Side chain swaps in a nanobody against an AAA+ ATPase domain

The starting design is a 113-residue nanobody modelled against an AAA+ ATPase domain-containing protein from Lachnospiraceae. It sits mostly on target loops, using all three of its binding loops (CDR1, CDR2 and CDR3) and a little of its framework. Every structure and binding verdict here comes from computation, with nothing measured.

The target sequence: MFSEPVVMDELHSIHTSFVLNFYFQNNITFLMGDSGIGKSFIYSILQETSVEDERIICINYLDVHKNIFYIIQNAKKKLVIIDNADSLLTDEMRKWIAFDRDNQYLIIGRNPSNLMLTKENLFELIRKEESGIISFSIKNIFD

The starting nanobody: DVQLVESGGGLVQPGGSLRLSCAASESISNFAYVAWYRQGPGEQRELVAVITSFGFQEYADSVKGRFTISRDNAKNMVYLLMSNLRPEDTAVYYCNRHSDGPWGQGTQVTVSS

Backbone model:
């Protein structure tokens, strides 16, 4: 499994009282998520960030009618953020992503199977609130 | 909040086996994962095994090949089958769906002759 991110080591975004501080350790980051408001909210902030950062491509359930596989196959040097991965990623797409050395992935879902992941790829969202500022970070589940 | 209650700990000889149980107050199929953690004397709490709602499993290196995590959705139970136990496995074991708490009482496992 590849360990070094190919696009960015860090992602920082500030939106009013919300702060994202993500530190990527591997080329594939699987963000383990319960059904819940935190991960969808994070996706929406990242989608807004992608408007200003061309290195970022965001894909979620609203894109289900697009050729998502074609988009991934033709991406170069992109951080590909995939929400709703359980419903959107076929086994074929998962195999492609597992061997893709050109792009970096942040995958949000419940099922990390068929991505050739190990414990080093499994992360959870950490939310902290101080003085009206909500910060989000990711932490390896095994740390 | 969801409550997770640990049980099944005890005193066991080196090389022995135990099965820990984690009973949930709501359906475990709604969780992204359930994990077993342990905290030995004077040590930090560490994750030892995780199981996802889709059956994906991973283990800490120190227990891989000896411990097996499993789930029974019908009974709302998660289990940790511990085999070939060693003195260093002595700890209070906790199950949780979050790495930062809240924590239950845990269940003590003591491996000693």
């Amino acid at each position: 499994m590849f360990s070094e991110p190919v696009v960015m080591d860090e992602l920082h975004s500030i939106h009013t009282s919300f702060v994202l501080n993500f530190y990527f350790q591997n080329n594939i980051t699987f963000l383990m998520g319960d059904s819940g408001i935190g991960k969808s909210f994070i996706y929406s902030i990242l989608q807004e960030t992608s408007v200003e950062d061309e290195r970022i491509i965001c894909i979620n359930y609203l894109d289900v009618h697009k050729n998502i596989f074609y988009i991934i196959q033709n991406a170069k040097k992109k951080l590909v953020i995939i929400d709703n991965a359980d419903s959107l990623l076929t086994d074929e797409m998962r195999k492609w992503i597992a061997f893709d050395r050109d792009n970096q992935y942040l995958i949000i879902g419940r099922n990390p199977s068929n991505l050739m992941l190990t414990k080093e790829n499994l992360f959870e969202l950490i939310r902290k609130e101080e003085s009206g500022i909500i910060s989000f970070s990711i932490k390896n589940i095994f740390d | 909040d969801v409550q997770l209650v640990e049980s099944g700990g005890g005193l066991v000889q080196p090389g022995g086996s135990l099965r820990l149980s984690c009973a949930a107050s709501e359906s475990i199929s709604n969780f992204a994962y359930v994990a077993w953690y342990r905290q030995g004397p004077g040590e930090q709490r560490e994750l030892v095994a995780v199981i996802t709602s889709f059956g994906f499993q991973e283990y800490a290196d120190s227990v891989k090949g000896r411990f097996t995590i499993s789930r029974d959705n019908a009974k709302n139970m998660v289990y940790l089958l511990m085999s070939n136990l060693r003195p260093e496995d002595t700890a209070v074991y906790y199950c949780n769906r979050h790495s930062d708490g809240p924590w239950g009482q845990g269940t003590q496992v003591t491996v000693s002759s």

Numbering runs sequentially along each chain and follows no antibody scheme. In CDR1, binder Ala32 rests on target Gly33 and Asp34, while binder Tyr33 hydrogen bonds to target Glu124. In CDR2, binder Phe54 lies against target Arg110 and Asn111, and binder Phe56 against target Pro112 and Leu122. Binder Leu47 covers target Ile141 and Phe142, and salt bridges join binder Asp61 to target Lys119 and binder Arg97 to target Asp34. Each variant makes swaps in the best binder so far, called the template, and is compared with it.

Would Tyr59Phe + Ser99Asn change how the nanobody binds? Yes, it is predicted to bind more weakly. In the template, binder Tyr59 only grazes the target, and binder Ser99 hydrogen bonds to target Glu124. The variant cannot be placed reliably, so its contacts offer no explanation.

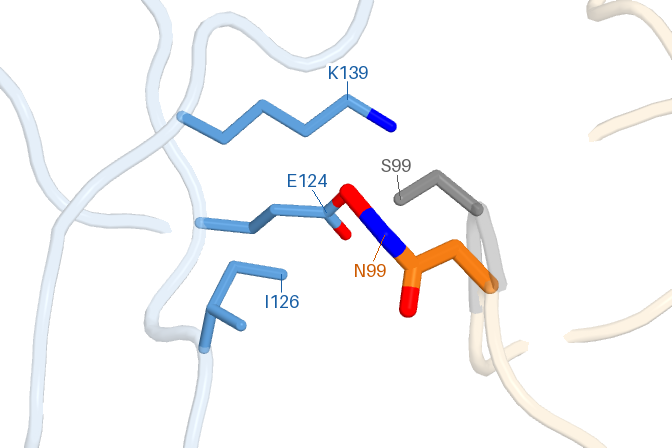
Ser99Asn near target Glu124, Ile126 and Lys139, with the old side chain gray, the new one orange and target residues blue. Here and below, any dashes link polar atoms that lie close in one sampled model; some don't hold up in repeat predictions, and the text doesn't count them.

Does Ala32Ser + Ser99Asp help or hurt? It hurts predicted binding. Binder Ser32 adds a hydrogen bond to the backbone of target Gly33. Binder Asp99 gains a salt bridge to target Lys139, but puts a negative charge beside target Glu124, where serine made a hydrogen bond. Repulsion may outweigh the gains, though either swap could be responsible.

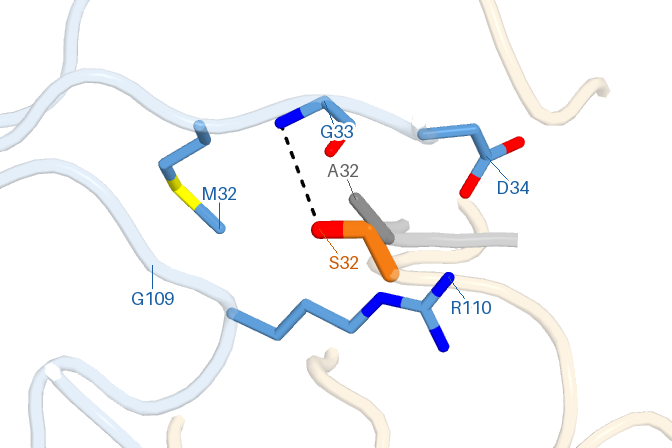
Ala32Ser beside target Gly33, Asp34 and Arg110.

With Asn30Asp + Phe31Met, does the binder become less sticky? No, it is predicted to become stickier, and this variant becomes the template. Both CDR1 positions only skim target Asp34 and Arg110, before and after, so the contacts do not explain the gain.

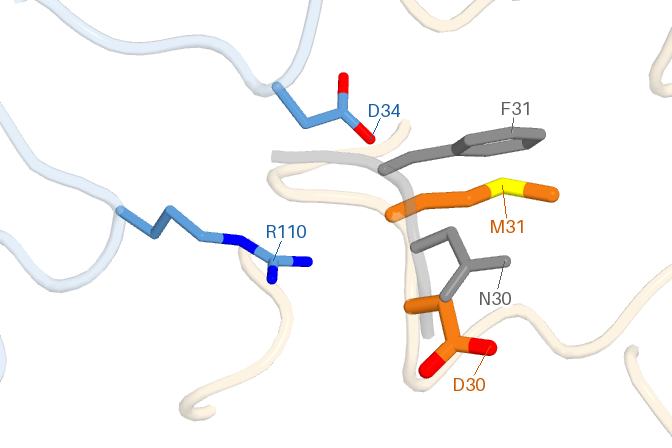
Asn30Asp + Phe31Met near target Asp34 and Arg110.

Can Val50Leu go in without costing binding? Yes, binding is expected to hold steady. In CDR2, binder Val50 touches target Ile141 and Phe142, while leucine keeps only Ile141. Either hydrophobic side chain seems adequate here, and the template keeps valine.

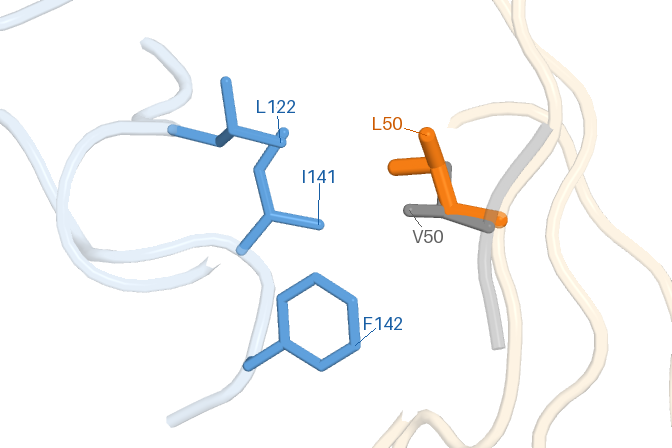
Val50Leu beside target Leu122, Ile141 and Phe142.

Consider Ala32Asn + Glu58Thr: does it raise, lower or preserve binding? It lowers predicted binding sharply. Binder Asn32 adds hydrogen bonds to the backbone of target Gly33 and Arg110, while the shorter Thr58 in CDR2 loses glutamate's contact with target Leu122. Crowding at 32 or lost packing at 58 could be the cause. Extra hydrogen bonds do not guarantee a better design.

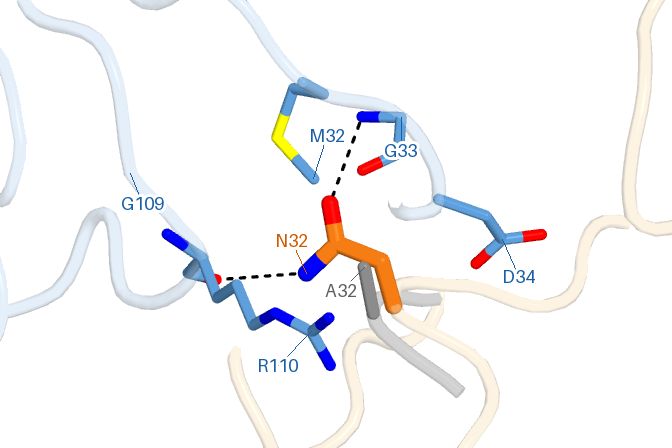
Ala32Asn beside target Gly33, Asp34 and Arg110.

Would Tyr33Arg bind any differently from the template? Yes, far more weakly, by prediction. Binder Tyr33 leans on target Met32 and hydrogen bonds to target Glu124. Arginine makes a salt bridge to that glutamate and reaches target Ile141, but the whole nanobody shifts. Although some new contacts form, binder Ala32 loses its hold on target Gly33 and Asp34, and binder Leu47 leaves target Ile141. The charge pair apparently fails to repay the disturbed fit.

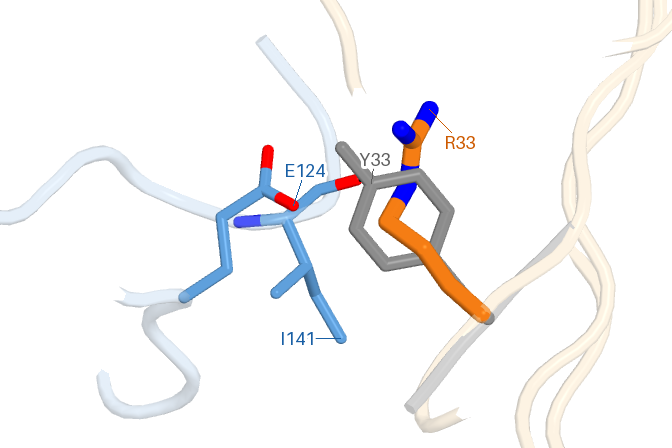
Tyr33Arg with target Glu124 and Ile141, the old binder overlaid on the new pose.

Does Tyr59Phe + Ser99Asn help or hurt now that the template carries Asp30 and Met31? It hurts predicted binding again. This time there is a pose to inspect: binder Asn99 keeps the hydrogen bond to target Glu124, and binder Phe59 brushes target Lys119 and Phe142 as tyrosine did. These contacts leave the loss unexplained.

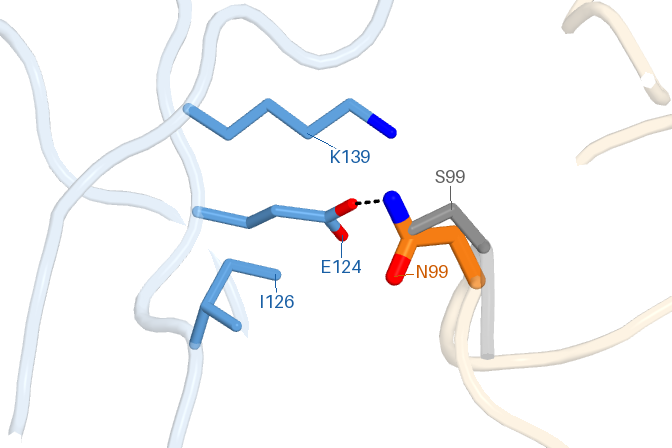
Ser99Asn beside target Glu124, Ile126 and Lys139.

Does Glu58Lys + Tyr59Ser make the binder less sticky? Yes, much less sticky in the prediction. Binder position 58 loses target Leu122, Ser59 has no lasting contact, and the salt bridge from binder Asp61 to target Lys119 disappears. Placing a lysine against Lys119 plausibly causes repulsion, though removing the ring at 59 may also unsettle CDR2.

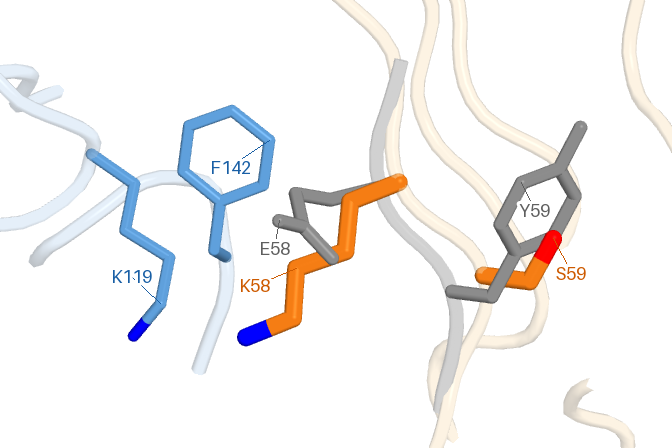
Glu58Lys + Tyr59Ser with target Lys119 and Phe142, the old binder overlaid on the new pose.

Can Phe54Tyr be ordered without worrying about binding? Yes, binding is expected to improve, and the swap joins the template. Both rings lie against target Arg110 and Asn111. A hydroxyl may suit these polar surroundings, although no new contact accounts for the gain.

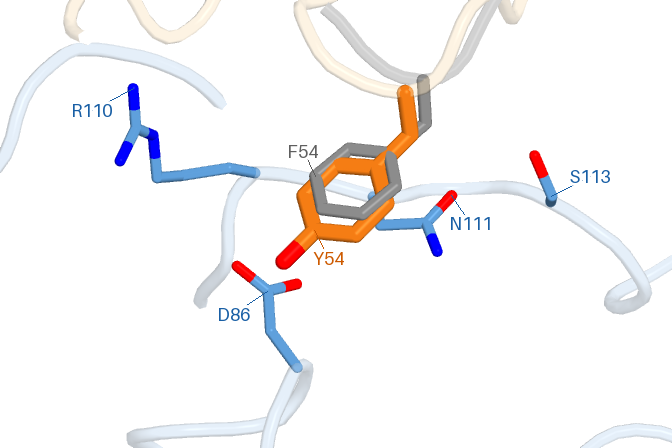
Phe54Tyr among target Asp86, Arg110, Asn111 and Ser113.

Take Tyr33Arg + Glu58His: is binding raised, lowered or preserved? Predicted binding is greatly lowered. The swaps replace the tyrosine that bonds to target Glu124 and the glutamate that lies across target Thr118, Lys119, Leu122 and Phe142. No trustworthy pose emerges. Arg33 is a suspect because it did harm alone, but the part played by His58 is unknown.

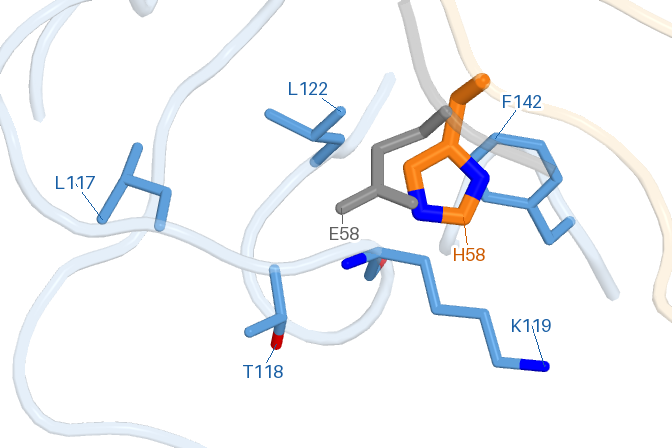
Glu58His near target Thr118, Lys119, Leu122 and Phe142.

Would Phe56Tyr make a difference to binding? Yes, the modelled binding is weaker. Either ring rests on target Pro112 and Leu122, so the contacts show no clear cause. One possibility is that a hydroxyl is costly on this hydrophobic patch when it has no hydrogen bond partner.

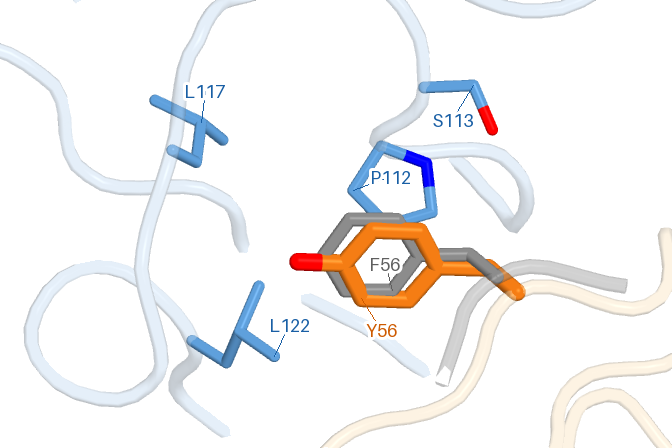
Phe56Tyr beside target Pro112, Ser113, Leu117 and Leu122.

Does Tyr54Asp + Gly101Ala help or hurt? It helps predicted binding greatly, and both swaps enter the template. Binder Asp54 gives up the ring's contact with target Arg110 but hydrogen bonds to target Asn111 and Ser113. Binder Ala101, like the glycine before it, makes no stable contact. Nearby in CDR3, however, His98 now settles against target Glu124 and bonds to the backbone of target Leu125. Aspartate may match the polar loop while alanine steadies CDR3, but their contributions cannot be separated.

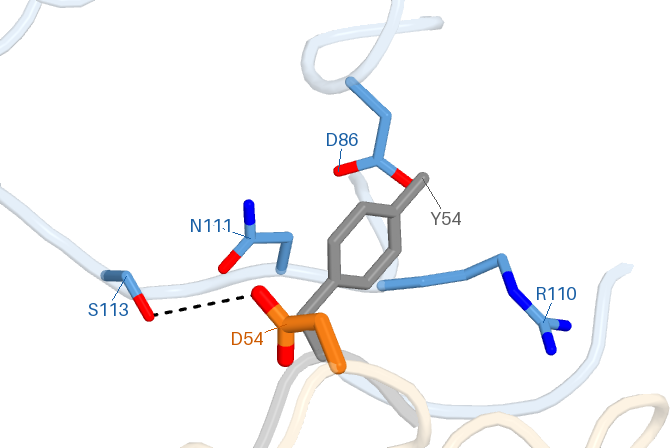
Tyr54Asp among target Asp86, Arg110, Asn111 and Ser113.

With Phe56Leu, does the binder lose stickiness? Yes, it is predicted to be less sticky. Leucine hardly reaches target Pro112 and Leu122, which the ring covered. Binder Glu58 also loses target Leu122, and binder Tyr33 loses target Gly33. The patch seems to need a ring's size and shape as well as its hydrophobicity.

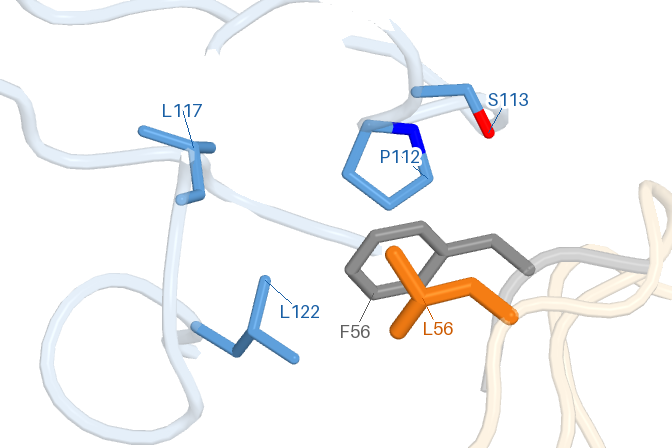
Phe56Leu beside target Pro112, Ser113, Leu117 and Leu122.

Can Ala32Leu + Phe56Val go in without a loss of binding? No, binding is expected to drop steeply. In the template, binder Ala32 nestles against target Gly33, Asp34 and Arg110, and binder Phe56 covers target Pro112 and Leu122. The variant has no dependable pose, so too much bulk at 32 and too little at 56 remain guesses.

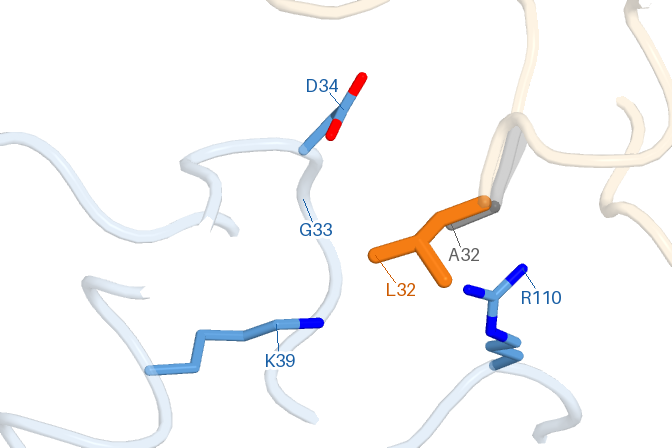
Ala32Leu near target Gly33, Asp34, Lys39 and Arg110.

Consider Tyr59Leu + His98Leu: does binding rise, fall or stay level? Computed binding falls a long way. Binder position 59 stays at the margin of the interface. Leucine at 98 cannot make histidine's hydrogen bonds to target Glu124 and Leu125, and binder Tyr33 loses its own bond to Glu124. Damage to this polar network is a likely cause, though Leu59 may contribute.

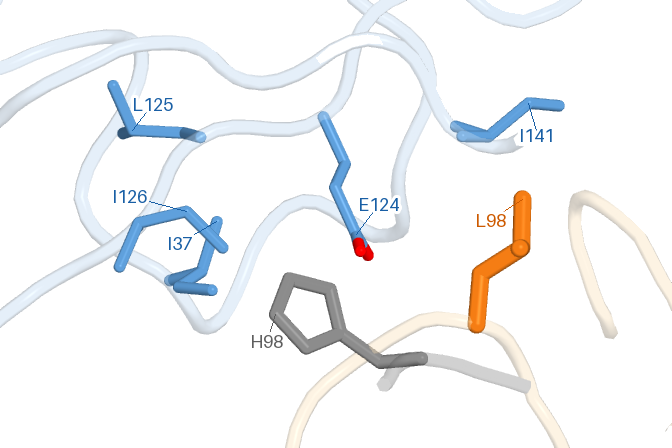
His98Leu beside target Glu124, Leu125 and Ile141.

Would Asp30Asn + Asp100Asn alter binding? No, the prediction is essentially unchanged, and the template stays. With or without their charges, binder position 30 only brushes target Asp34 and Arg110, and binder position 100 skims the strand around target Ile126. Such peripheral sites seem tolerant of this change.

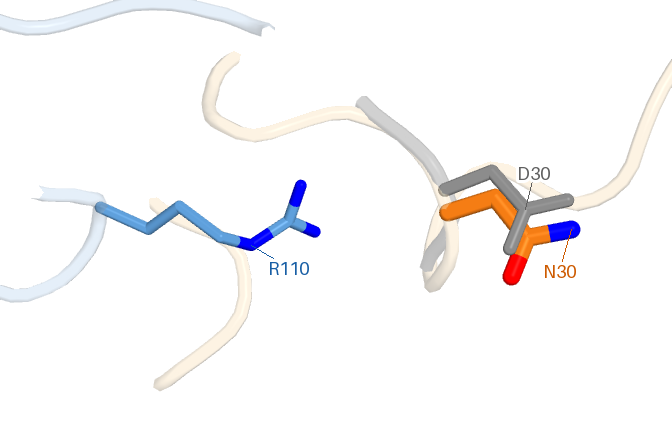
Asp30Asn near target Arg110.

Does Phe56Tyr + Asp100Leu help or hurt? Neither, according to the prediction, so the template stands. Binder Tyr56 keeps target Pro112, trades Leu122 for Ser113 and now bonds to the backbone of target Leu117. Binder Leu100 rests on target Ile126, which aspartate only grazed. Either gain might offset the cost seen with Phe56Tyr alone, although the template has also changed since then.

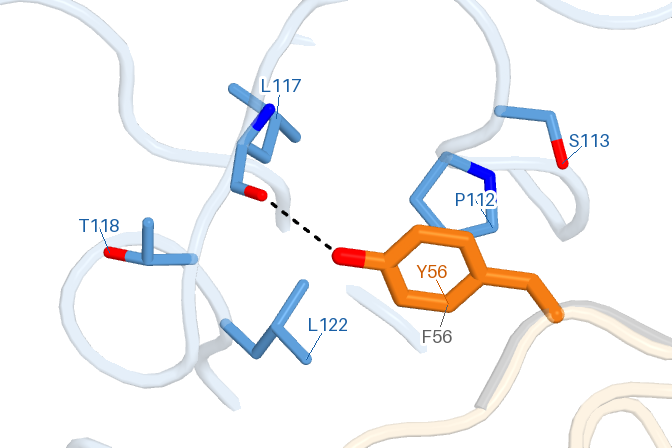
Phe56Tyr among target Pro112, Ser113, Leu117 and Leu122.

Is the binder less sticky with Ala32Phe + Ser99Asn? Yes, it is predicted to be far less sticky. Binder Phe32 loses alanine's close fit and its backbone hydrogen bond to target Asp34. Binder positions 99 and 33 both lose their hydrogen bonds to target Glu124. A bulky ring may pry the surfaces apart, but Ser99Asn also appears in other losing variants, so the blame is uncertain.

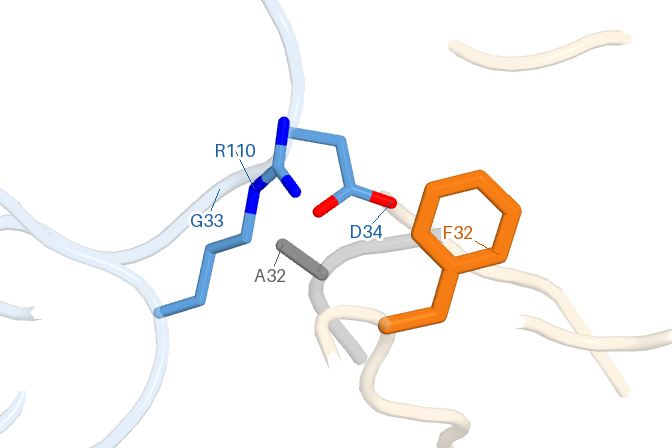
Ala32Phe beside target Gly33, Asp34 and Arg110.

The best design overall carries Asn30Asp + Phe31Met + Phe54Asp + Gly101Ala. Its interface is modelled with confidence, and its predicted binding is far better than that of the starting design.

Its sequence: DVQLVESGGGLVQPGGSLRLSCAASESISDMAYVAWYRQGPGEQRELVAVITSDGFQEYADSVKGRFTISRDNAKNMVYLLMSNLRPEDTAVYYCNRHSDAPWGQGTQVTVSS

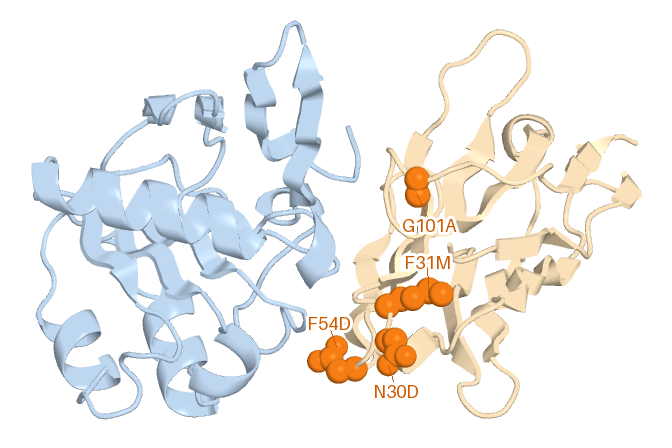
The final complex, with the target pale blue, the binder pale orange and side chains that differ from the start as orange spheres.

So what does this target want? The predictions favor hydrogen bonding partners around target Glu124, supplied by binder Tyr33, His98 and Ser99, and a small alanine at binder position 32 against target Gly33, Asp34 and Arg110. In CDR2, they favor phenylalanine at 56 over target Pro112 and Leu122, and a polar group at 54 facing target Asn111 and Ser113, with aspartate doing best in the company of Ala101. The best design also keeps hydrophobic Leu47 and Val50 on target Ile141 and Phe142, acidic Glu58 and Asp61 by target Lys119, and Arg97 paired with target Asp34. Of these, binder positions 47, 61 and 97 are untested.

Binder positions 30, 50 and 100 appear to allow some variation. The predictions argue against arginine at 33 and against leucine or an unpartnered tyrosine at 56. With less certainty, because those swaps come in pairs, they also discourage enlarging Ala32 or replacing the binder's Glu58, Tyr59, His98 or Ser99.